# A minibinder against a MogA/MoaB family protein

The target is a MogA/MoaB family molybdenum cofactor biosynthesis protein from Methanobrevibacter.

Target sequence: MESKTTKQHQKESSNDICCGIITLSDSRNIKEDLSGDYIEKEIKSRYNLKSREIIKDEKDELLKSINDMIDKDIDVILTNGGTGLSKRDITVESVEELFEKKIDGFGEIFRHESYLEIGSGALLSRATAGVYKNCCIFSMPGSPNAVKTALNIIIDELPHIVHHAKK

The site spans helical residues Leu34, Asp37, Tyr38, Lys41, Glu117, Ile118, Pro144, Asn145 and Lys148, with nearby loop residues including Glu32, Ser125 and Ser143.

The 71-residue starting binder: QELDAAELNFMDADELLPYLREYFGDEEFARFFGDGDDGDLSVDAYFALFDQFWEAVRAHRRRERAARRRQ

The predicted pose of the binder on its target:
Amino acid sequence: MESKTTKQHQKESSNDICCGIITLSDSRNIKEDLSGDYIEKEIKSRYNLKSREIIKDEKDELLKSINDMIDKDIDVILTNGGTGLSKRDITVESVEELFEKKIDGFGEIFRHESYLEIGSGALLSRATAGVYKNCCIFSMPGSPNAVKTALNIIIDELPHIVHHAKK
Amino acid sequence: QELDAAELNFMDADELLPYLREYFGDEEFARFFGDGDDGDLSVDAYFALFDQFWEAVRAHRRRERAARRRQ
């Protein structure tokens, strides 16, 4: 009984999810967006990439990009960059204002995995996730290694997470 | 050397690439990342080069901790 329900639940988590990528950087050079390139590579191998944007570290641009992607029926938005502690780092605060439900586990697991890599420096590892208008938003630091760590946590789980976020 | 591993791990790529160029030197950096203007950067090549750098940082930190315990 339980194994049938678990198996059916996994089959109902369709790999036909649509994703968007947002890179927050004050430099706008697609040739130098290694983190965005990695996210695109991993997403395209598994799911449907509908949009990828590079924007400045500006709250208004981030909110516009998120809403434009939601209007395109994007199920998952993956943002990288803008998560530090400087004045220009607005990503975490900006997306958390939007969240109807926070996915606390993402930030917790991300810092745990970062701790295994860099020790107590993981105290500075700001990452967050949540649900906004039926879209799951995952925000992570802009380094290629941070993006790799974040995707290792979530890439296989995205269909399951999207299924639960939609009701 | 002076940079903390946490700081390096969370730099944006555009900050980290100049640092990696200085660390590995122009010749080795160009083998993986090209000459810079129109470099064909492979994300796999980036991770291979960064893994070498990261291992060196970890080895340095282990030696530093060991030296402090002997004091």
């Amino acid at each position: 009984m339980e194994s049938k329900t678990t198996k059916q639940h996994q089959k109902e988590s369709s790999n036909d999810i649509c994703c968007g990528i947002i890179t927050l950087s004050d430099s706008r050079n697609i040739k130098e967006d290694l983190s965005g390139d990695y996210i695109e590579k991993e997403i395209k191998s598994r799911y449907n990439l509908k949009s990828r944007e590079i924007i400045k570290d500006e709250k208004d641009e981030l909110l516009k990009s998120i809403n434009d992607m939601i209007d395109k029926d994007i199920d998952v938005i993956l943002t990288n960059g803008g998560t530090g502690l400087s004045k220009r780092d607005i990503t975490v605060e900006s997306v958390e204002e939007l969240f109807e439900k926070k996915i606390d586990g993402f930030g917790e697991i991300f810092r745990h995995e970062s701790y295994l890599e860099i020790g107590s420096g993981a105290l500075l590892s700001r990452a967050t996730a949540g649900v906004y208008k039926n879209c799951c938003i995952f925000s992570m630091p802009g380094s290629p290694n941070a993006v790799k760590t974040a995707l290792n946590i979530i890439i296989d789980e995205l269909p399951h997470i999207v299924h639960h976020a939609k009701k | 050397q002076e940079l903390d591993a946490a700081e390096l791990n969370f730099m944006d790529a555009d900050e980290l690439l100049p640092y990696l160029r200085e660390y590995f030197g122009d010749e080795e950096f160009a083998r993986f990342f090209g000459d810079g203007d129109d470099g064909d950067l492979s994300v796999d090549a980036y991770f291979a080069l960064f893994d070498q750098f990261w291992e060196a940082v970890r080895a340095h930190r282990r030696r530093e901790r060991a030296a402090r315990r002997r004091q």

All structures and binding outcomes here are computed, not measured. Changes are always to the binder, and target residues are marked as such.

## Binder helices 4 and 1

Step 1 changes Arg61 to Phe in helix 4. The starting design has no reliable pose, so the arginine has no known partners. Predicted binding is about the same, placement stays uncertain, and the start remains the running best.

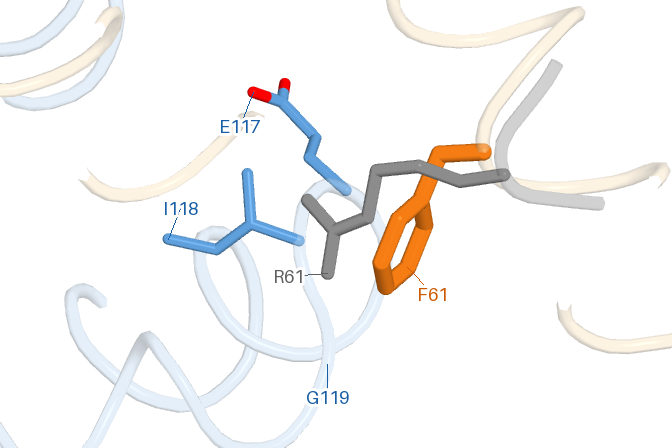
Arg61 to Phe near target Glu117, Ile118 and Gly119, with the old side chain gray, the new one orange and target residues blue. In every panel, a dashed line is a polar contact in that particular model; some don't hold up in repeat predictions, and the text doesn't count them.

Step 2 combines Phe10 to Gln in helix 1 with Phe50 to Trp and Trp54 to Asn in helix 4, again without known contacts. Predicted binding is essentially unchanged, and the changes are dropped. With neither design settling on the target, this says little about these positions.

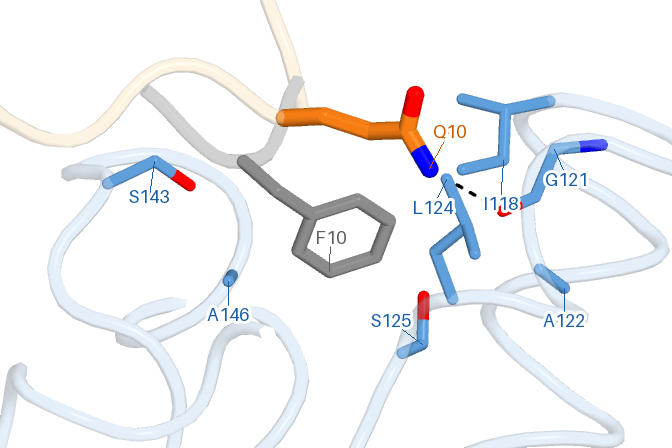
Phe10 to Gln near target Ile118, Leu124 and Ser125.

Step 3 changes Arg58 to Leu, another helix 4 residue without a defined partner. Predicted binding is far stronger, making this the running best. The binder now takes a definite pose, with Leu58 against target Glu117. Leucine may suit the nonpolar stem of the glutamate, though that contact alone hardly explains so large a gain.

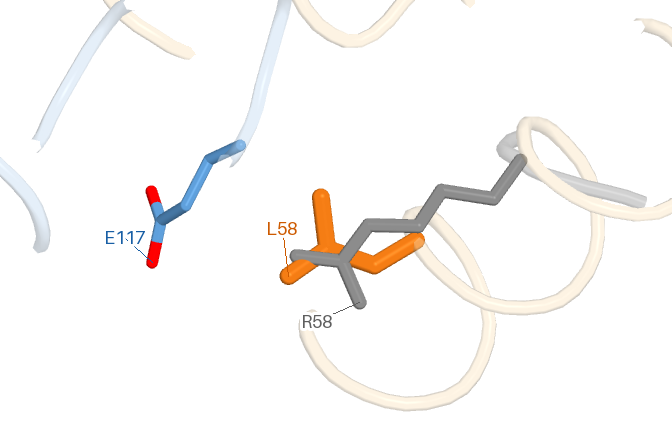
Arg58 to Leu beside target Glu117.

Step 4 changes Asp44 to Ala. This helix 4 aspartate lies against target Lys41 and forms a salt bridge with it. The result is much weaker predicted binding, so Asp44 stays. Alanine holds no lasting contact, and binder Ala13 also loses target Leu34, suggesting that the charge pair steadies this side of the interface.

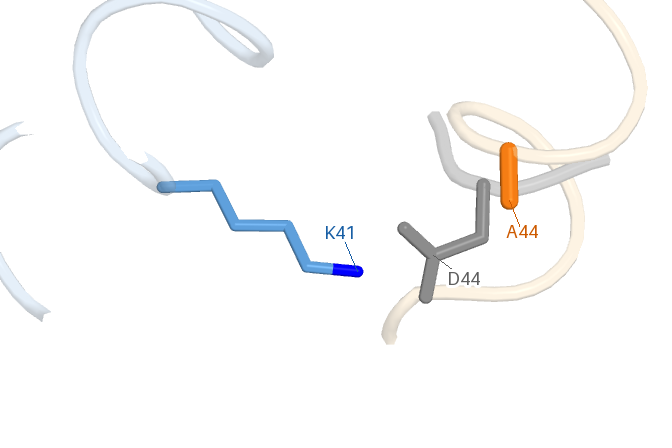
Asp44 to Ala beside target Lys41.

Step 5 changes Asn9 to Ala in helix 1. The asparagine rests on target Ile118, hydrogen bonds to target Asn145 and makes a backbone hydrogen bond with target Ser143. Predicted binding is stronger, and the change is kept. Ala9 gives up only the Asn145 bond, while binder Phe10 gains contact with target Ile118. A small, helix-favoring residue probably lets this helix sit more snugly.

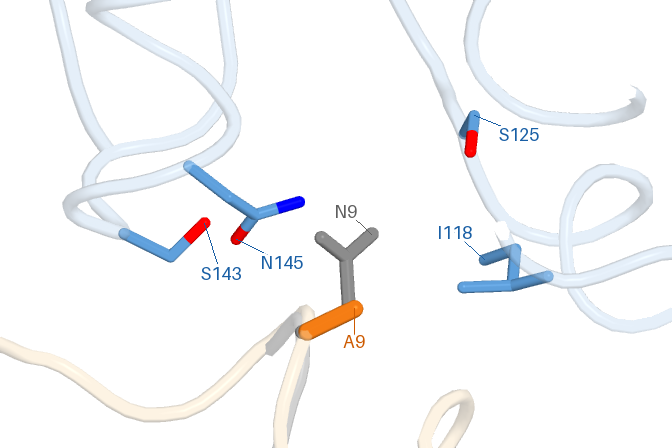
Asn9 to Ala among target Ile118, Ser125, Ser143 and Asn145.

Step 6 changes Phe10 to Gly, removing a ring that covers target Ile118, Leu124 and Ser125. Predicted binding becomes far weaker, and Phe10 is retained. The variant cannot be placed reliably. Glycine likely both uncovers a largely hydrophobic patch and loosens the helix.

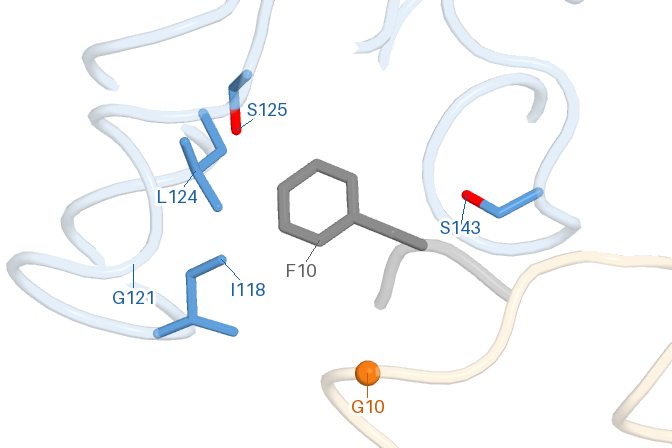
Phe10 to Gly near target Ile118, Leu124 and Ser125.

## Around target Pro144 and the flanking charges

Step 7 changes Ala9 to Gln, Asp12 to Asn and Tyr46 to Glu. Ala9 contacts target Ile118 and Ser143, loop residue Asp12 grazes target Arg28 and Gly142 to Pro144, and Tyr46 in helix 4 lies on target Leu34 and Pro144. Together they give much weaker predicted binding and are discarded.

The pose shifts. Gln9 adds a hydrogen bond to target Ser125, and Asn12 makes one to the backbone of target Leu24. However, Glu46 loses target Pro144 and brings a negative charge near target Asp37, while binder Phe10 leaves target Ile118 and Ser125. Repulsion and lost packing plausibly outweigh the new bonds, though no single change can be blamed.

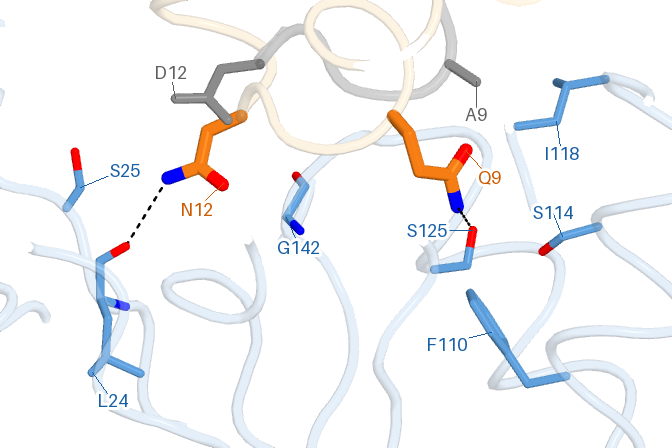
Ala9 to Gln and Asp12 to Asn, with target Leu24, Ile118, Ser125 and Gly142.

Step 8 changes Asp40 to Glu, Phe47 to Arg and Phe50 to Ala. Asp40 is a loop residue with no steady partner. In helix 4, Phe47 meets target Tyr38, Pro144 and Lys148, and Phe50 meets target Pro144 and Asn145. Predicted binding is far weaker, leaving the running best in place. No dependable pose remains, perhaps because the rings around the proline are gone and Arg47 would face a lysine.

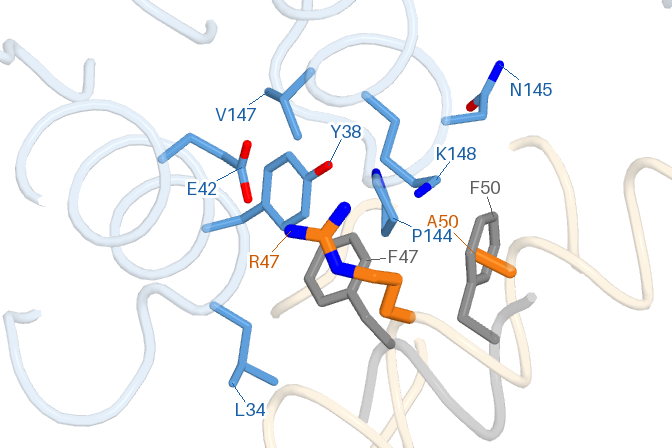
Phe47 to Arg and Phe50 to Ala near target Tyr38, Pro144, Asn145 and Lys148.

Step 9 changes Asp40 to Lys, Phe50 to Leu and Arg61 to Met. Asp40 is free, Phe50 covers target Pro144 and Asn145, and Arg61 leans on target Ile118 and hydrogen bonds to its backbone. The set is dropped, with much weaker predicted binding.

In a shifted pose, Lys40 forms a salt bridge with target Asp37, and binder Asp14 forms one with target Arg28. But Leu50 only brushes target Asn145, Met61 has no steady partner, and binder Ala9 loses its hold. The new charge pairs apparently cannot replace the original contacts.

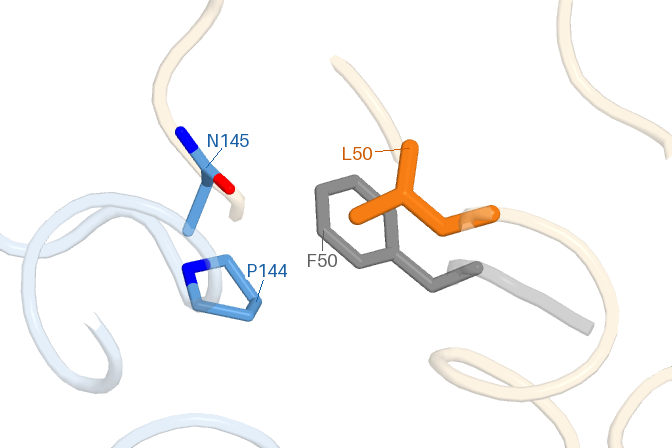
Phe50 to Leu beside target Pro144 and Asn145.

Step 10 changes Asp44 to Ala, Asp51 to Leu and Arg61 to Gln, all in helix 4. The aspartates pair with target Lys41 and Lys148, respectively, and Arg61 holds target Ile118. Again predicted binding is far weaker, and nothing is kept. The pose becomes uncertain. Asp44 to Ala was already costly alone, so the effect of the other changes is unknown.

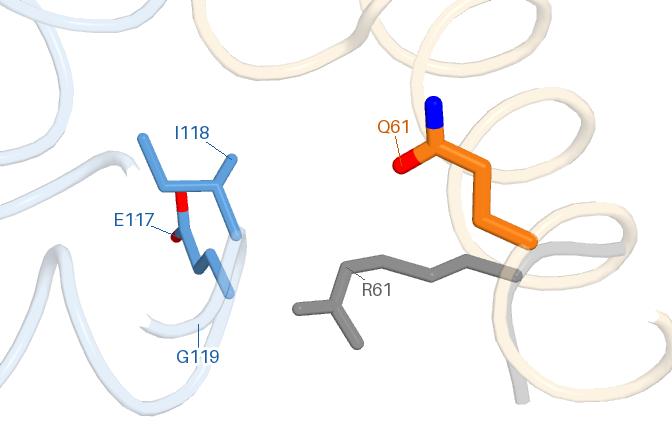
Arg61 to Gln near target Glu117, Ile118 and Gly119.

## The rim near target Glu32

Step 11 changes Asp4 to Asn and Gly39 to Ala in loops, and Asp14 to Val in helix 2. None of the old residues touches the target steadily. Predicted binding comes out stronger, and all three enter the running best. Only Val14 gains a contact, against target Glu32. Removing negative charge near that glutamate may help, but the changes are not tested separately.

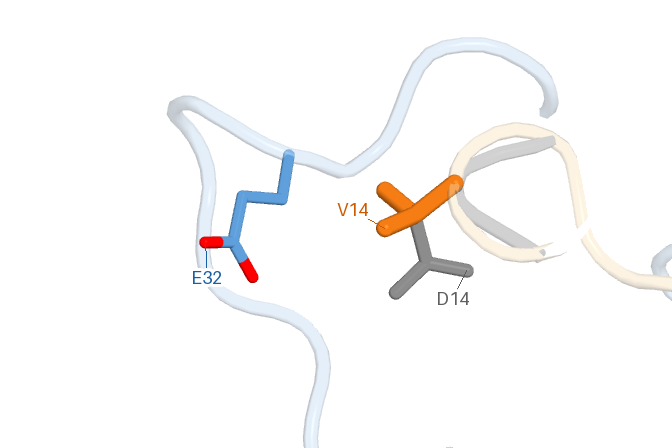
Asp14 to Val beside target Glu32.

Step 12 changes Asp38 to Pro, at a loop position with no lasting contact. Predicted binding hardly moves, and the change is set aside. Pro38 reaches target Glu32, but that contact seems to add little by itself.

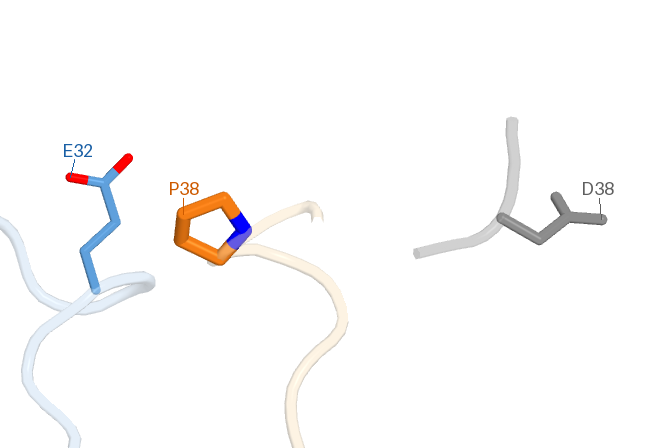
Asp38 to Pro beside target Glu32.

Step 13 combines Asp38 to Pro with Leu41 to Ile in the same loop and Leu49 to Ala in helix 4. Of the old residues, only Leu41 has a steady partner, target Leu34. Stronger predicted binding makes this the running best. Pro38 meets target Glu32, Ile41 keeps target Leu34, and Ala49 stays free. Since proline alone made no difference, the gain probably involves the other changes or the combination; the contacts do not explain it.

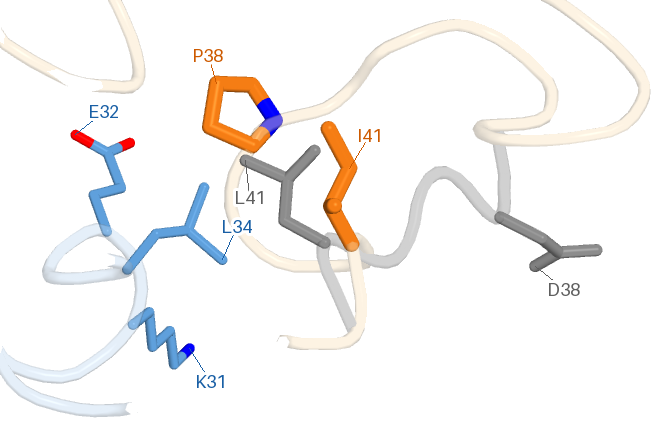
Leu41 to Ile and Asp38 to Pro near target Lys31, Glu32 and Leu34.

## Binder helix 1, its loop and the helix 4 face

Step 14 changes Met11 to Phe, where the loop methionine only skims target Ser143 and Pro144. Predicted binding is far weaker, so Met11 stays. The binder loses its defined pose. Such light contacts do not account for this; the rigid ring may disturb the loop or the binder's own packing.

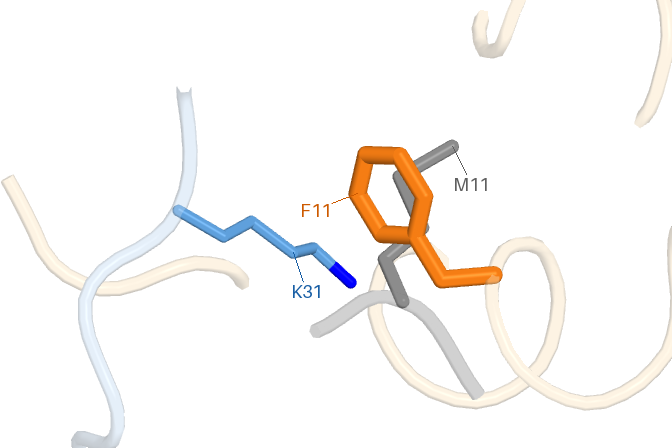
Met11 to Phe, with target Lys31.

Step 15 combines Met11 to Phe with Ala6 to Ile in helix 1 and Ala48 to Glu in helix 4. Met11 skims the same residues, Ala6 grazes target Ile118 and Gly121, and Ala48 has no steady partner. This set also gives far weaker predicted binding and is discarded. No reliable pose emerges. Phe11 alone could account for that, and the other changes do not rescue it.

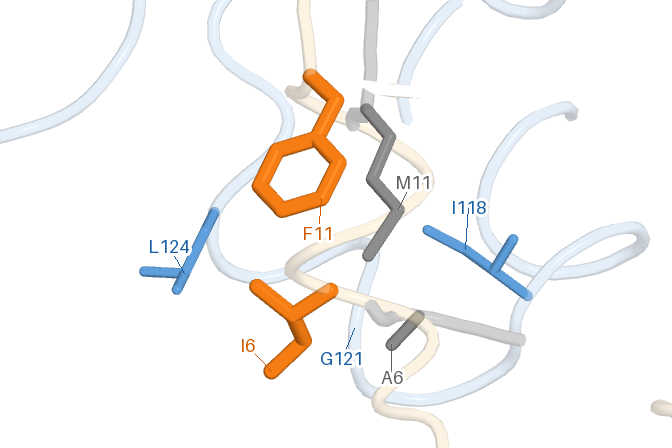
Met11 to Phe and Ala6 to Ile, with target Ile118, Gly121 and Leu124.

Step 16 changes Ala6 to Met, Ile41 to Tyr and Trp54 to His. Ala6 grazes target Ile118 and Gly121, and Ile41 rests on target Leu34. Trp54 lies against target Ile118 and Asn145 and hydrogen bonds to target Glu117 and Asn145. Predicted binding is much weaker, and the running best stands.

Met6 gains target Gly121 and Leu124, but Tyr41 scarcely reaches target Leu34 and His54 has no steady contact. Binder Ala13 and Leu16 also leave target Pro144. The smaller histidine probably cannot span the surface that tryptophan does, though the three changes share the result.

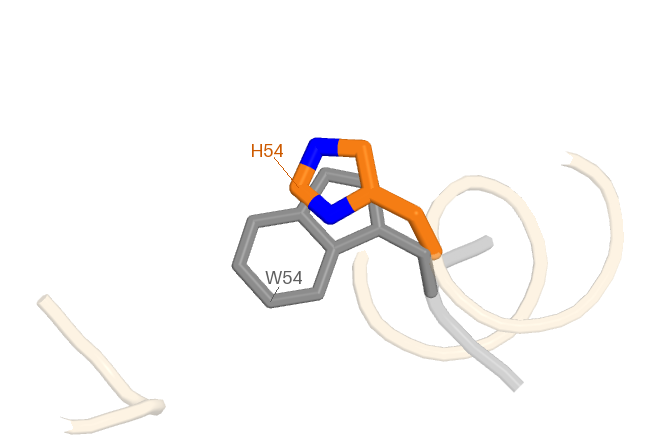
Trp54 to His, with no target residue close enough to be drawn.

## The resulting complex

The overall best comes from step 13, with a confidently modelled interface and far stronger predicted binding than the start. It carries Asn4, Ala9, Val14, Pro38, Ala39, Ile41, Ala49 and Leu58.

Final sequence: QELNAAELAFMDAVELLPYLREYFGDEEFARFFGDGDPADISVDAYFAAFDQFWEAVLAHRRRERAARRRQ

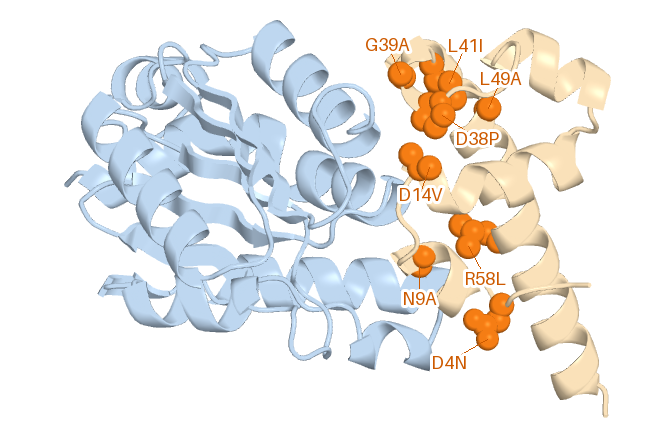
The whole final complex, with the target pale blue, the binder pale orange and side chains that differ from the start as orange spheres.

## What this target wants

The predictions favor a hydrophobic center with complementary charges beside it. Single changes support leucine at binder position 58 against target Glu117, a small alanine at 9, a phenylalanine at 10 over target Ile118 and Leu124, and an aspartate at 44 facing target Lys41.

The modelled contacts and grouped changes also favor aromatic Tyr46, Phe47 and Phe50 around target Pro144, and Trp54 between target Ile118 and Asn145. Asp51 pairs with target Lys148, Arg61 reaches the backbone of target Ile118, and nonpolar Ala13 and Ile41 cover target Leu34.

The predictions argue against glycine at 10, phenylalanine at 11 and removing the charge at 44. Less certainly, they discourage shrinking or charging the central aromatics, placing an acid near target Asp37, and trading established packing for new polar contacts at the rim.